Designing a minibinder against a cupin from Natronobacterium gregoryi

A leucine near the end of this cupin's chain sat at the centre of the binding site, with the starting design both pairing with its backbone and gathering around its side chain. The cupin comes from Natronobacterium gregoryi, and the design was an 83-residue minibinder. All structures and outcomes here were computed by comparing predicted interfaces, and none was measured.

Target sequence: MPDPEPLLRSSEEIEYESVDAADGLQKGVLLDDSHGAPNFALRRFVLEPGTDVPAHTNEVEHEQYVLEGEYTVGIGDEEYELSAGDSLLVPAGTVHWYRNESDNPGAFLCAVPNGDDEIVLQDSQ

Starting binder sequence: SLNFRDFAGMKVKKPDEVAEEVLKEMLKKLNAELVDKKAERDGDTLTVRLVLRDKEKGKEKVITIIFKRDKDGLYTVYLRLPN

Folding the sequences together gives this model.
Amino acid sequence: MPDPEPLLRSSEEIEYESVDAADGLQKGVLLDDSHGAPNFALRRFVLEPGTDVPAHTNEVEHEQYVLEGEYTVGIGDEEYELSAGDSLLVPAGTVHWYRNESDNPGAFLCAVPNGDDEIVLQDSQ
Amino acid sequence: SLNFRDFAGMKVKKPDEVAEEVLKEMLKKLNAELVDKKAERDGDTLTVRLVLRDKEKGKEKVITIIFKRDKDGLYTVYLRLPN
């Protein structure tokens, strides 16, 4: 295993990919173990205008920080409006969904433990 | 809706038939081809593990369909997707 070195990645280097769970959800991996970060992955998600991410769980906790836009998160029977500067913890196994009803993109930073992160789609209530 | 995501949470009686239907819709929506399929039953749980290949980029991914049977003989459908 090579010794980790300092690394700077410009925003233009990040390759975004669609996430199969939802049309309009894009994921960019900023830093993870493939870049020499041993403990967790740092990712940026974009919710394009009109994106509806169905109810799901994740097998690991997600720690989030809202970078831009305004959008809704549903957790259990509650809905919360998120805006830039807000922080959100989604514990493993917590059913949640997102909806960007605005004309602008939403985006959040997301930290997860290194390893496989999977979405388990469920019917929303 | 014909979207494969809409199967999540459904209650079904015939998981093998539903698995085929989900796969068909998944290949269409994701523009993918099936590389491997393995089914395993453990008690009340049927797990169908799929390896799909994106036709445009050639990248492989694993998607899992899970059916959990209740006391009434109905299976709840779960979809496990890469994030």

That leucine was the target's Leu121, on a strand that also carried Glu118, Ile119 and Val120. The binder's fifth strand lay alongside it, with Leu79 and Leu81 making backbone hydrogen bonds to the target's Leu121 and Ile119. Nearby, a target loop containing Asp20, Ala21 and Asp23 met the binder's Arg5, Lys29, Leu30 and Lys61. Each variant made one edit to the parent sequence, meaning the best design up to that point.

The first variant changed arginine 80 to glutamine, and it underperformed badly in silico. On the binder's fifth strand, Arg80 had formed salt bridges with the target's Glu59 and Glu118 while resting against Val120. Glutamine is shorter and neutral, so it probably suited these acidic surroundings less well. The variant could not be placed on the target with confidence.

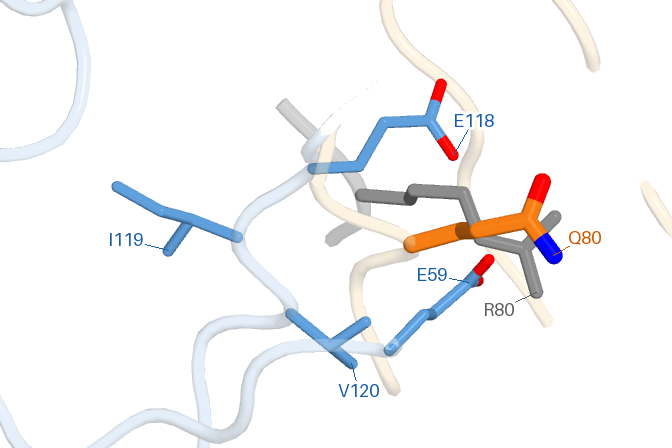
Arginine 80 to glutamine, laid onto the parent's pose, with the old side chain in gray, the new one in orange and the target's Glu59, Glu118, Ile119 and Val120 in blue. These views use one predicted model apiece and draw its polar contacts as dashes; the description keeps to bonds found in a majority of the models.

Changing aspartate 16 to glutamate left the ranking about where it was. This position in the binder's first helix had no consistent contact with the target in either form, and the edit kept its charge. The parent sequence was retained.

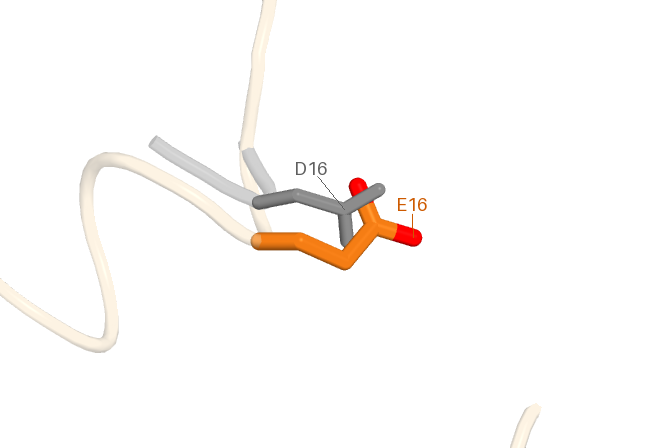
Aspartate 16 to glutamate, with no target residue close enough to be drawn.

With arginine 80 changed to methionine, the design ranked far lower. Methionine has a long, flexible side chain that could in principle lie against the target's Val120, but it offers no charge to Glu59 or Glu118. No reliable binding arrangement emerged, suggesting that a long hydrophobic chain was not enough to replace arginine.

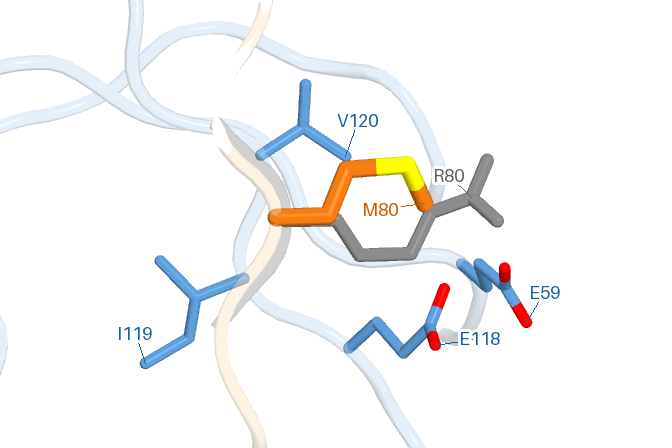
Arginine 80 to methionine, beside the target's Glu59, Glu118, Ile119 and Val120.

Proline 82 to tryptophan underperformed the parent sequence by a wide margin in silico. Pro82, at the end of the fifth strand, had only grazed the target's Val19, Asp20, Asp117 and Ile119, and the variant's placement was uncertain. The large ring may have been hard to accommodate, or proline's rigid backbone may have helped position its neighbours.

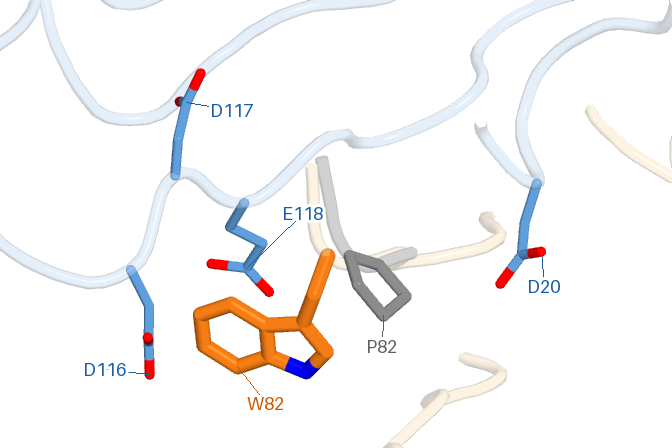
Proline 82 to tryptophan, near the target's Asp20, Asp116, Asp117 and Glu118.

Asparagine 83 to glutamine ranked lower. The binder's terminal residue had hydrogen-bonded through its backbone to the target's Lys27 and Asp117, and through its side chain to Asp117, while lying against Glu118 and Ile119. Glutamine carries the same amide one carbon farther out, which may have spoiled that fit, although the predicted complex was too uncertain to tell.

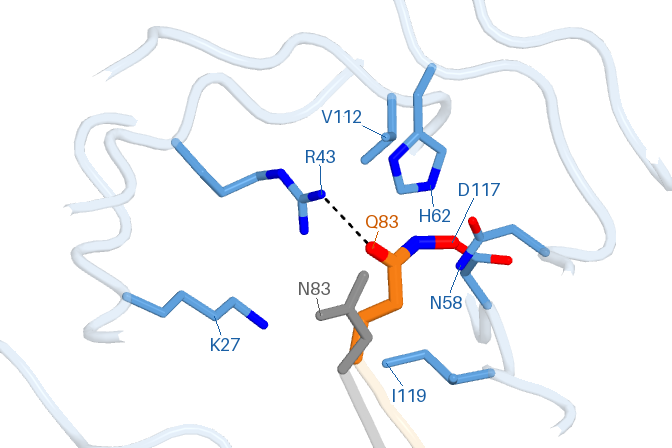
Asparagine 83 to glutamine, among target residues including Lys27, Arg43, Asp117 and Ile119.

The edit of aspartate 6 to serine made no appreciable difference. Asp6, in a binder loop, had no lasting contact with the target, and serine merely brushed the target's Ser124. The binder's Lys61 also settled against the target's Asp20, but the parent sequence stayed unchanged.

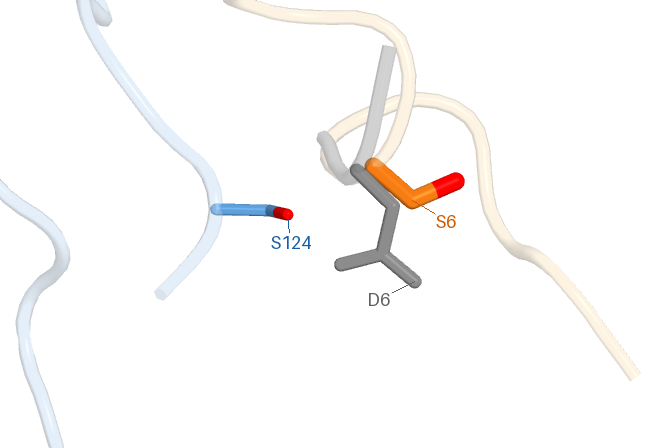
Aspartate 6 to serine, near the target's Ser124.

Changing glycine 9 to lysine sent the design far down the ranking. Gly9, in the binder's first strand, had been in only faint contact with the target's Asp123. A lysine might seem a natural partner for that aspartate, yet the variant found no dependable position on the target. Perhaps the site needed glycine's small size or its backbone freedom.

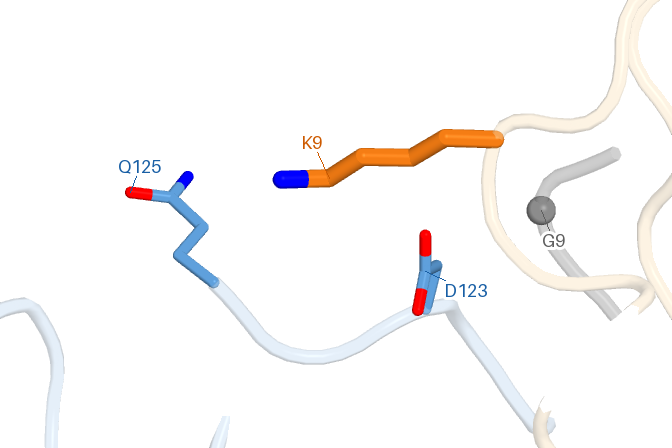
Glycine 9 to lysine, laid onto the parent's pose near the target's Asp123 and Gln125.

Asparagine 83 to leucine outperformed the parent sequence in silico. Leucine gave up the side-chain hydrogen bond to the target's Asp117 and the contact with Glu118, but kept the backbone bonds to Lys27 and Asp117. It still lay against Ile119 and now also reached the target's Phe45. Covering these hydrophobic side chains was probably worth more than the lost polar bond, and Leu83 was carried forward.

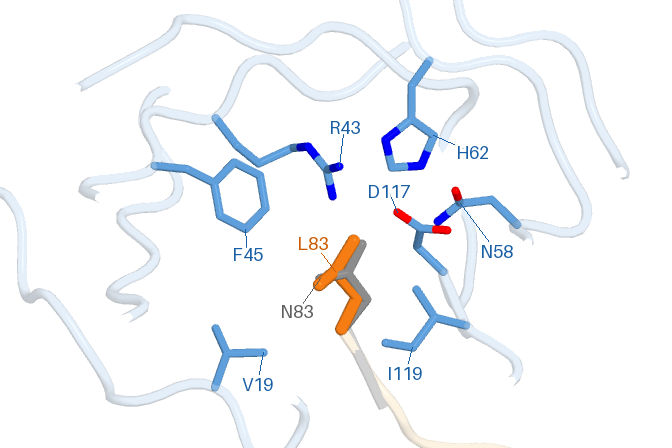
Asparagine 83 to leucine, among target residues including Val19, Phe45, Asp117 and Ile119.

Changing the new leucine 83 to serine produced a lower-ranking variant. Serine preserved the backbone bonds and added hydrogen bonds to the target's Arg43 and Asp117, but it no longer touched Phe45. Together with the asparagine and glutamine results, this suggested that the spot rewarded hydrophobic contact more than extra hydrogen bonds. Leu83 stayed.

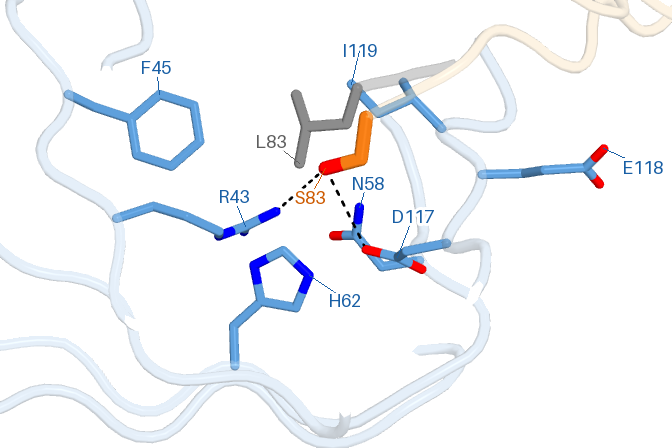
Leucine 83 to serine, among target residues including Arg43, Phe45, Asp117 and Ile119.

Leucine 81 to isoleucine ranked far higher and became the new parent sequence. This fifth-strand residue kept its backbone bond to the target's Ile119 and its contact with Leu121, while trading a contact with Ala21 for one with Asp20. The binder's Ala8 also regained a contact with the target's Gln122. Such small shifts do not explain so large a gain. Isoleucine branches next to the backbone and favors strands, so it may have steadied the pairing with the target.

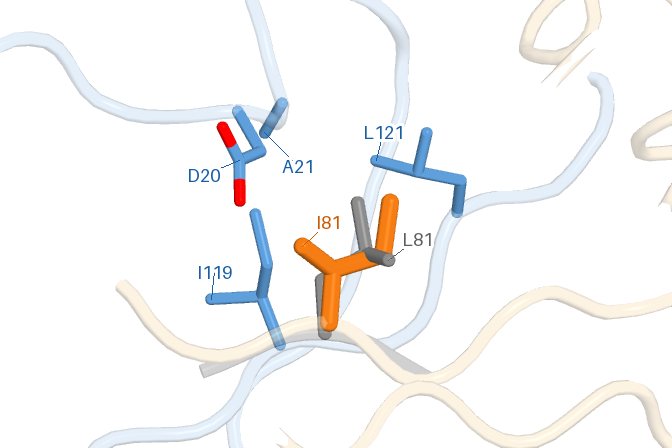
Leucine 81 to isoleucine, beside the target's Asp20, Ala21, Ile119 and Leu121.

The variant with leucine 79 changed to isoleucine outperformed its parent in silico. Both residues made the same backbone bond and side-chain contact with the target's Leu121. The difference appeared farther along the strand, where the binder's Ile81 now also nestled against the target's Ala21 and Ile119. A second strand-favoring residue may have seated the whole segment more snugly, and Ile79 was kept.

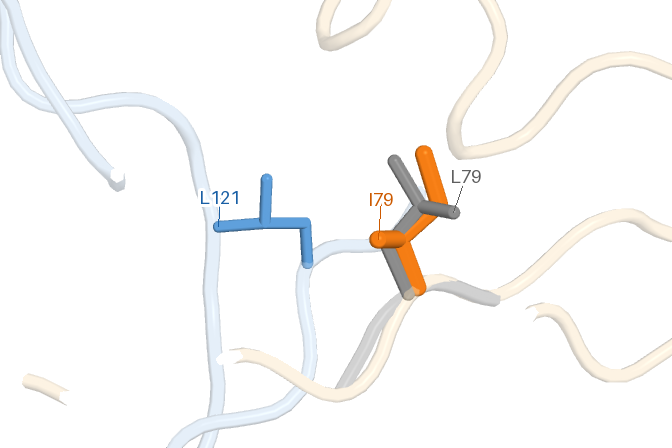
Leucine 79 to isoleucine, beside the target's Leu121.

Arginine 80 to histidine ranked far below the parent sequence. In this parent, Arg80 lay against the target's Glu118 and Val120 without a steady salt bridge. Histidine kept the Val120 contact and hydrogen-bonded to Glu118. The binder's Leu83 picked up the target's Val19 and Glu118, but Ile81 lost its contact with Ile119. Like glutamine and methionine, histidine lacks arginine's combination of reach and dependable positive charge, which probably mattered near these acids even without a fixed salt bridge.

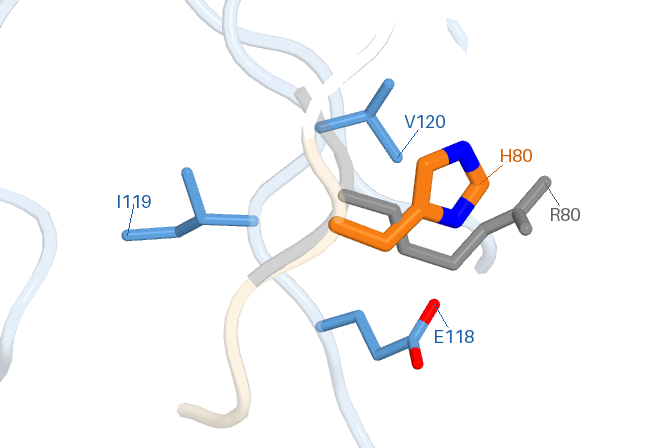
Arginine 80 to histidine, beside the target's Glu118, Ile119 and Val120.

Valine 22 to isoleucine ranked about level with the parent sequence and was not adopted. Neither side chain at this position in the binder's first helix engaged the target consistently, so the extra carbon had no evident bearing on the interface.

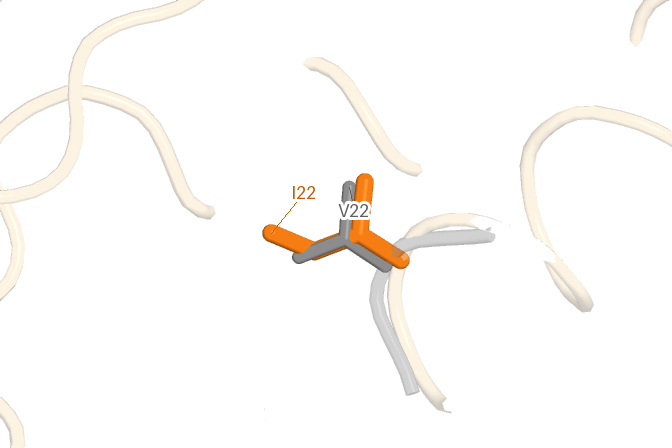
Valine 22 to isoleucine, with no target residue near enough to be shown.

When leucine 30 was changed to tyrosine, the design underperformed in silico. Leu30, in the first helix, had leaned on the target's Asp20. Tyrosine kept that contact and added a hydrogen bond to the same residue, so the contacts alone do not account for the drop. The bulkier ring may have fitted less comfortably between the helix and the target's loop.

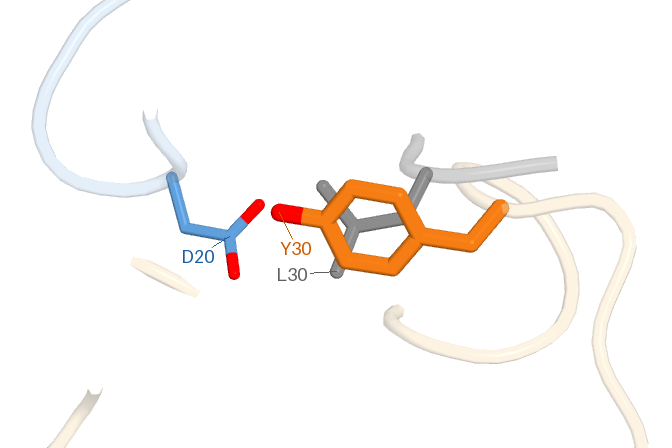
Leucine 30 to tyrosine, beside the target's Asp20.

Asparagine 3 to aspartate had essentially no effect on the ranking. Neither residue in this binder loop held a contact with the target. The nearby Arg5 lost its hydrogen bond to the backbone of the target's Ala21 and its contact with Ala22, apparently at little cost. The parent sequence kept Asn3.

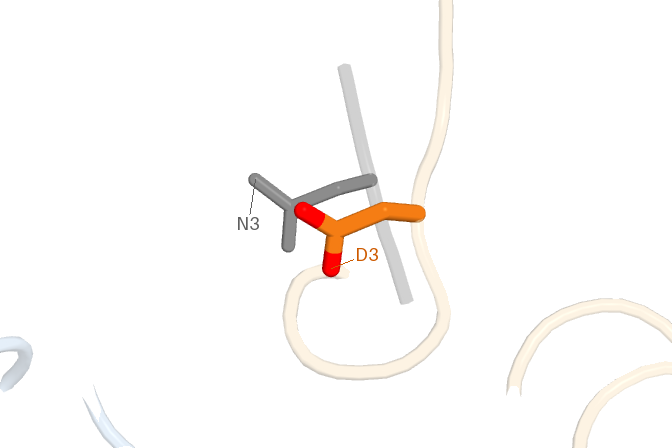
Asparagine 3 to aspartate, with no target residue within drawing range.

Lysine 29 to alanine performed on a par with the parent sequence in silico, and was not carried forward. The edit removed a salt bridge from the binder's first helix to the target's Asp23, while the binder's Arg80 recovered one with Glu118. The lost bridge may have contributed little, as is common for exposed charge pairs, or the recovered one may have offset it.

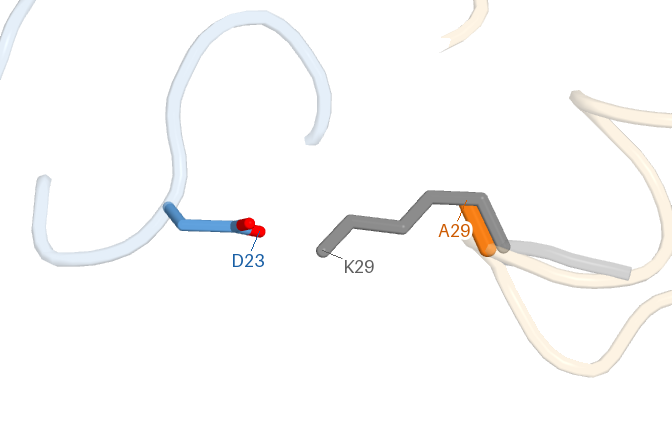
Lysine 29 to alanine, near the target's Asp23.

Changing alanine 8 to valine left the design's standing much the same. Both residues at this binder loop position rested on the target's Leu121 and Gln122. There seemed to be room for the larger side chain, but it reached nothing new, and Ala8 remained.

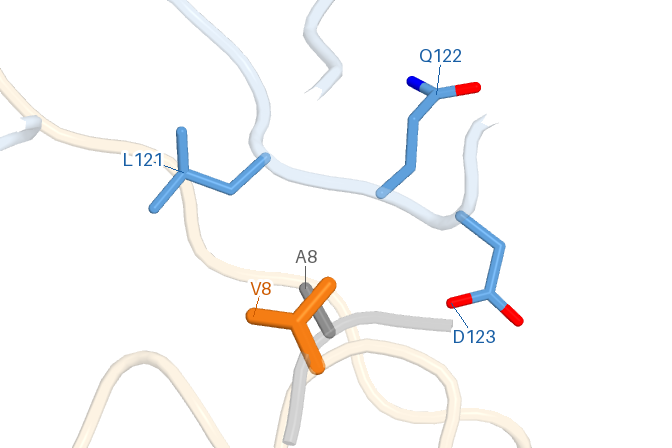
Alanine 8 to valine, beside the target's Leu121, Gln122 and Asp123.

The best design overall combined three edits: asparagine 83 to leucine, leucine 81 to isoleucine and leucine 79 to isoleucine. It ranked far higher than the starting design, and its interface was predicted with confidence.

Final binder sequence: SLNFRDFAGMKVKKPDEVAEEVLKEMLKKLNAELVDKKAERDGDTLTVRLVLRDKEKGKEKVITIIFKRDKDGLYTVYIRIPL

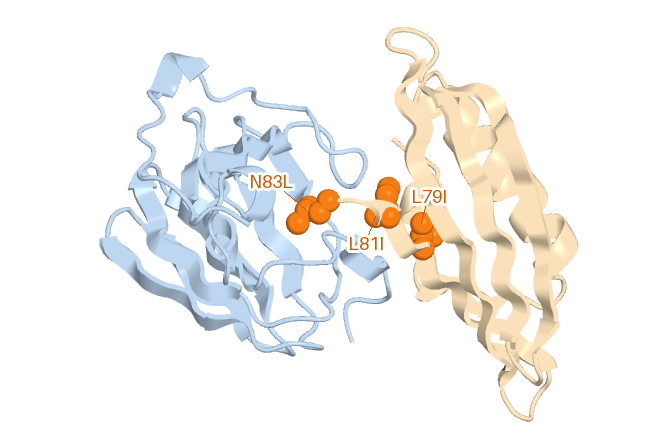
The whole final complex, with the target in pale blue, the binder in pale orange and the side chains that differ from the start as orange spheres.

The predictions favored a binder that pairs a strand with the target's Ile119 to Leu121 segment and presents hydrophobic side chains along it. Isoleucine was preferred to leucine at binder positions 79 and 81, with the larger gain at 81. At position 83, leucine was the best residue tried, reaching the target's Phe45 and Ile119 while its backbone held Lys27 and Asp117. Between the isoleucines, position 80 called for arginine, lying over the target's Glu118 and Val120. Around this core, the binder's Arg5, Lys59 and Lys61 paired with the target's Asp23, Glu17 and Asp20, though those positions were never edited.

The predictions argued against glutamine, methionine or histidine at binder position 80, against the polar residues tried at 83, and against the larger replacements tried for Gly9, Leu30 and Pro82. The edits at positions 3, 6, 8, 16, 22 and 29 mattered little. Added hydrogen bonds did not by themselves improve predicted binding, and every gain came from a branched hydrophobic side chain on the pairing strand or at its tip.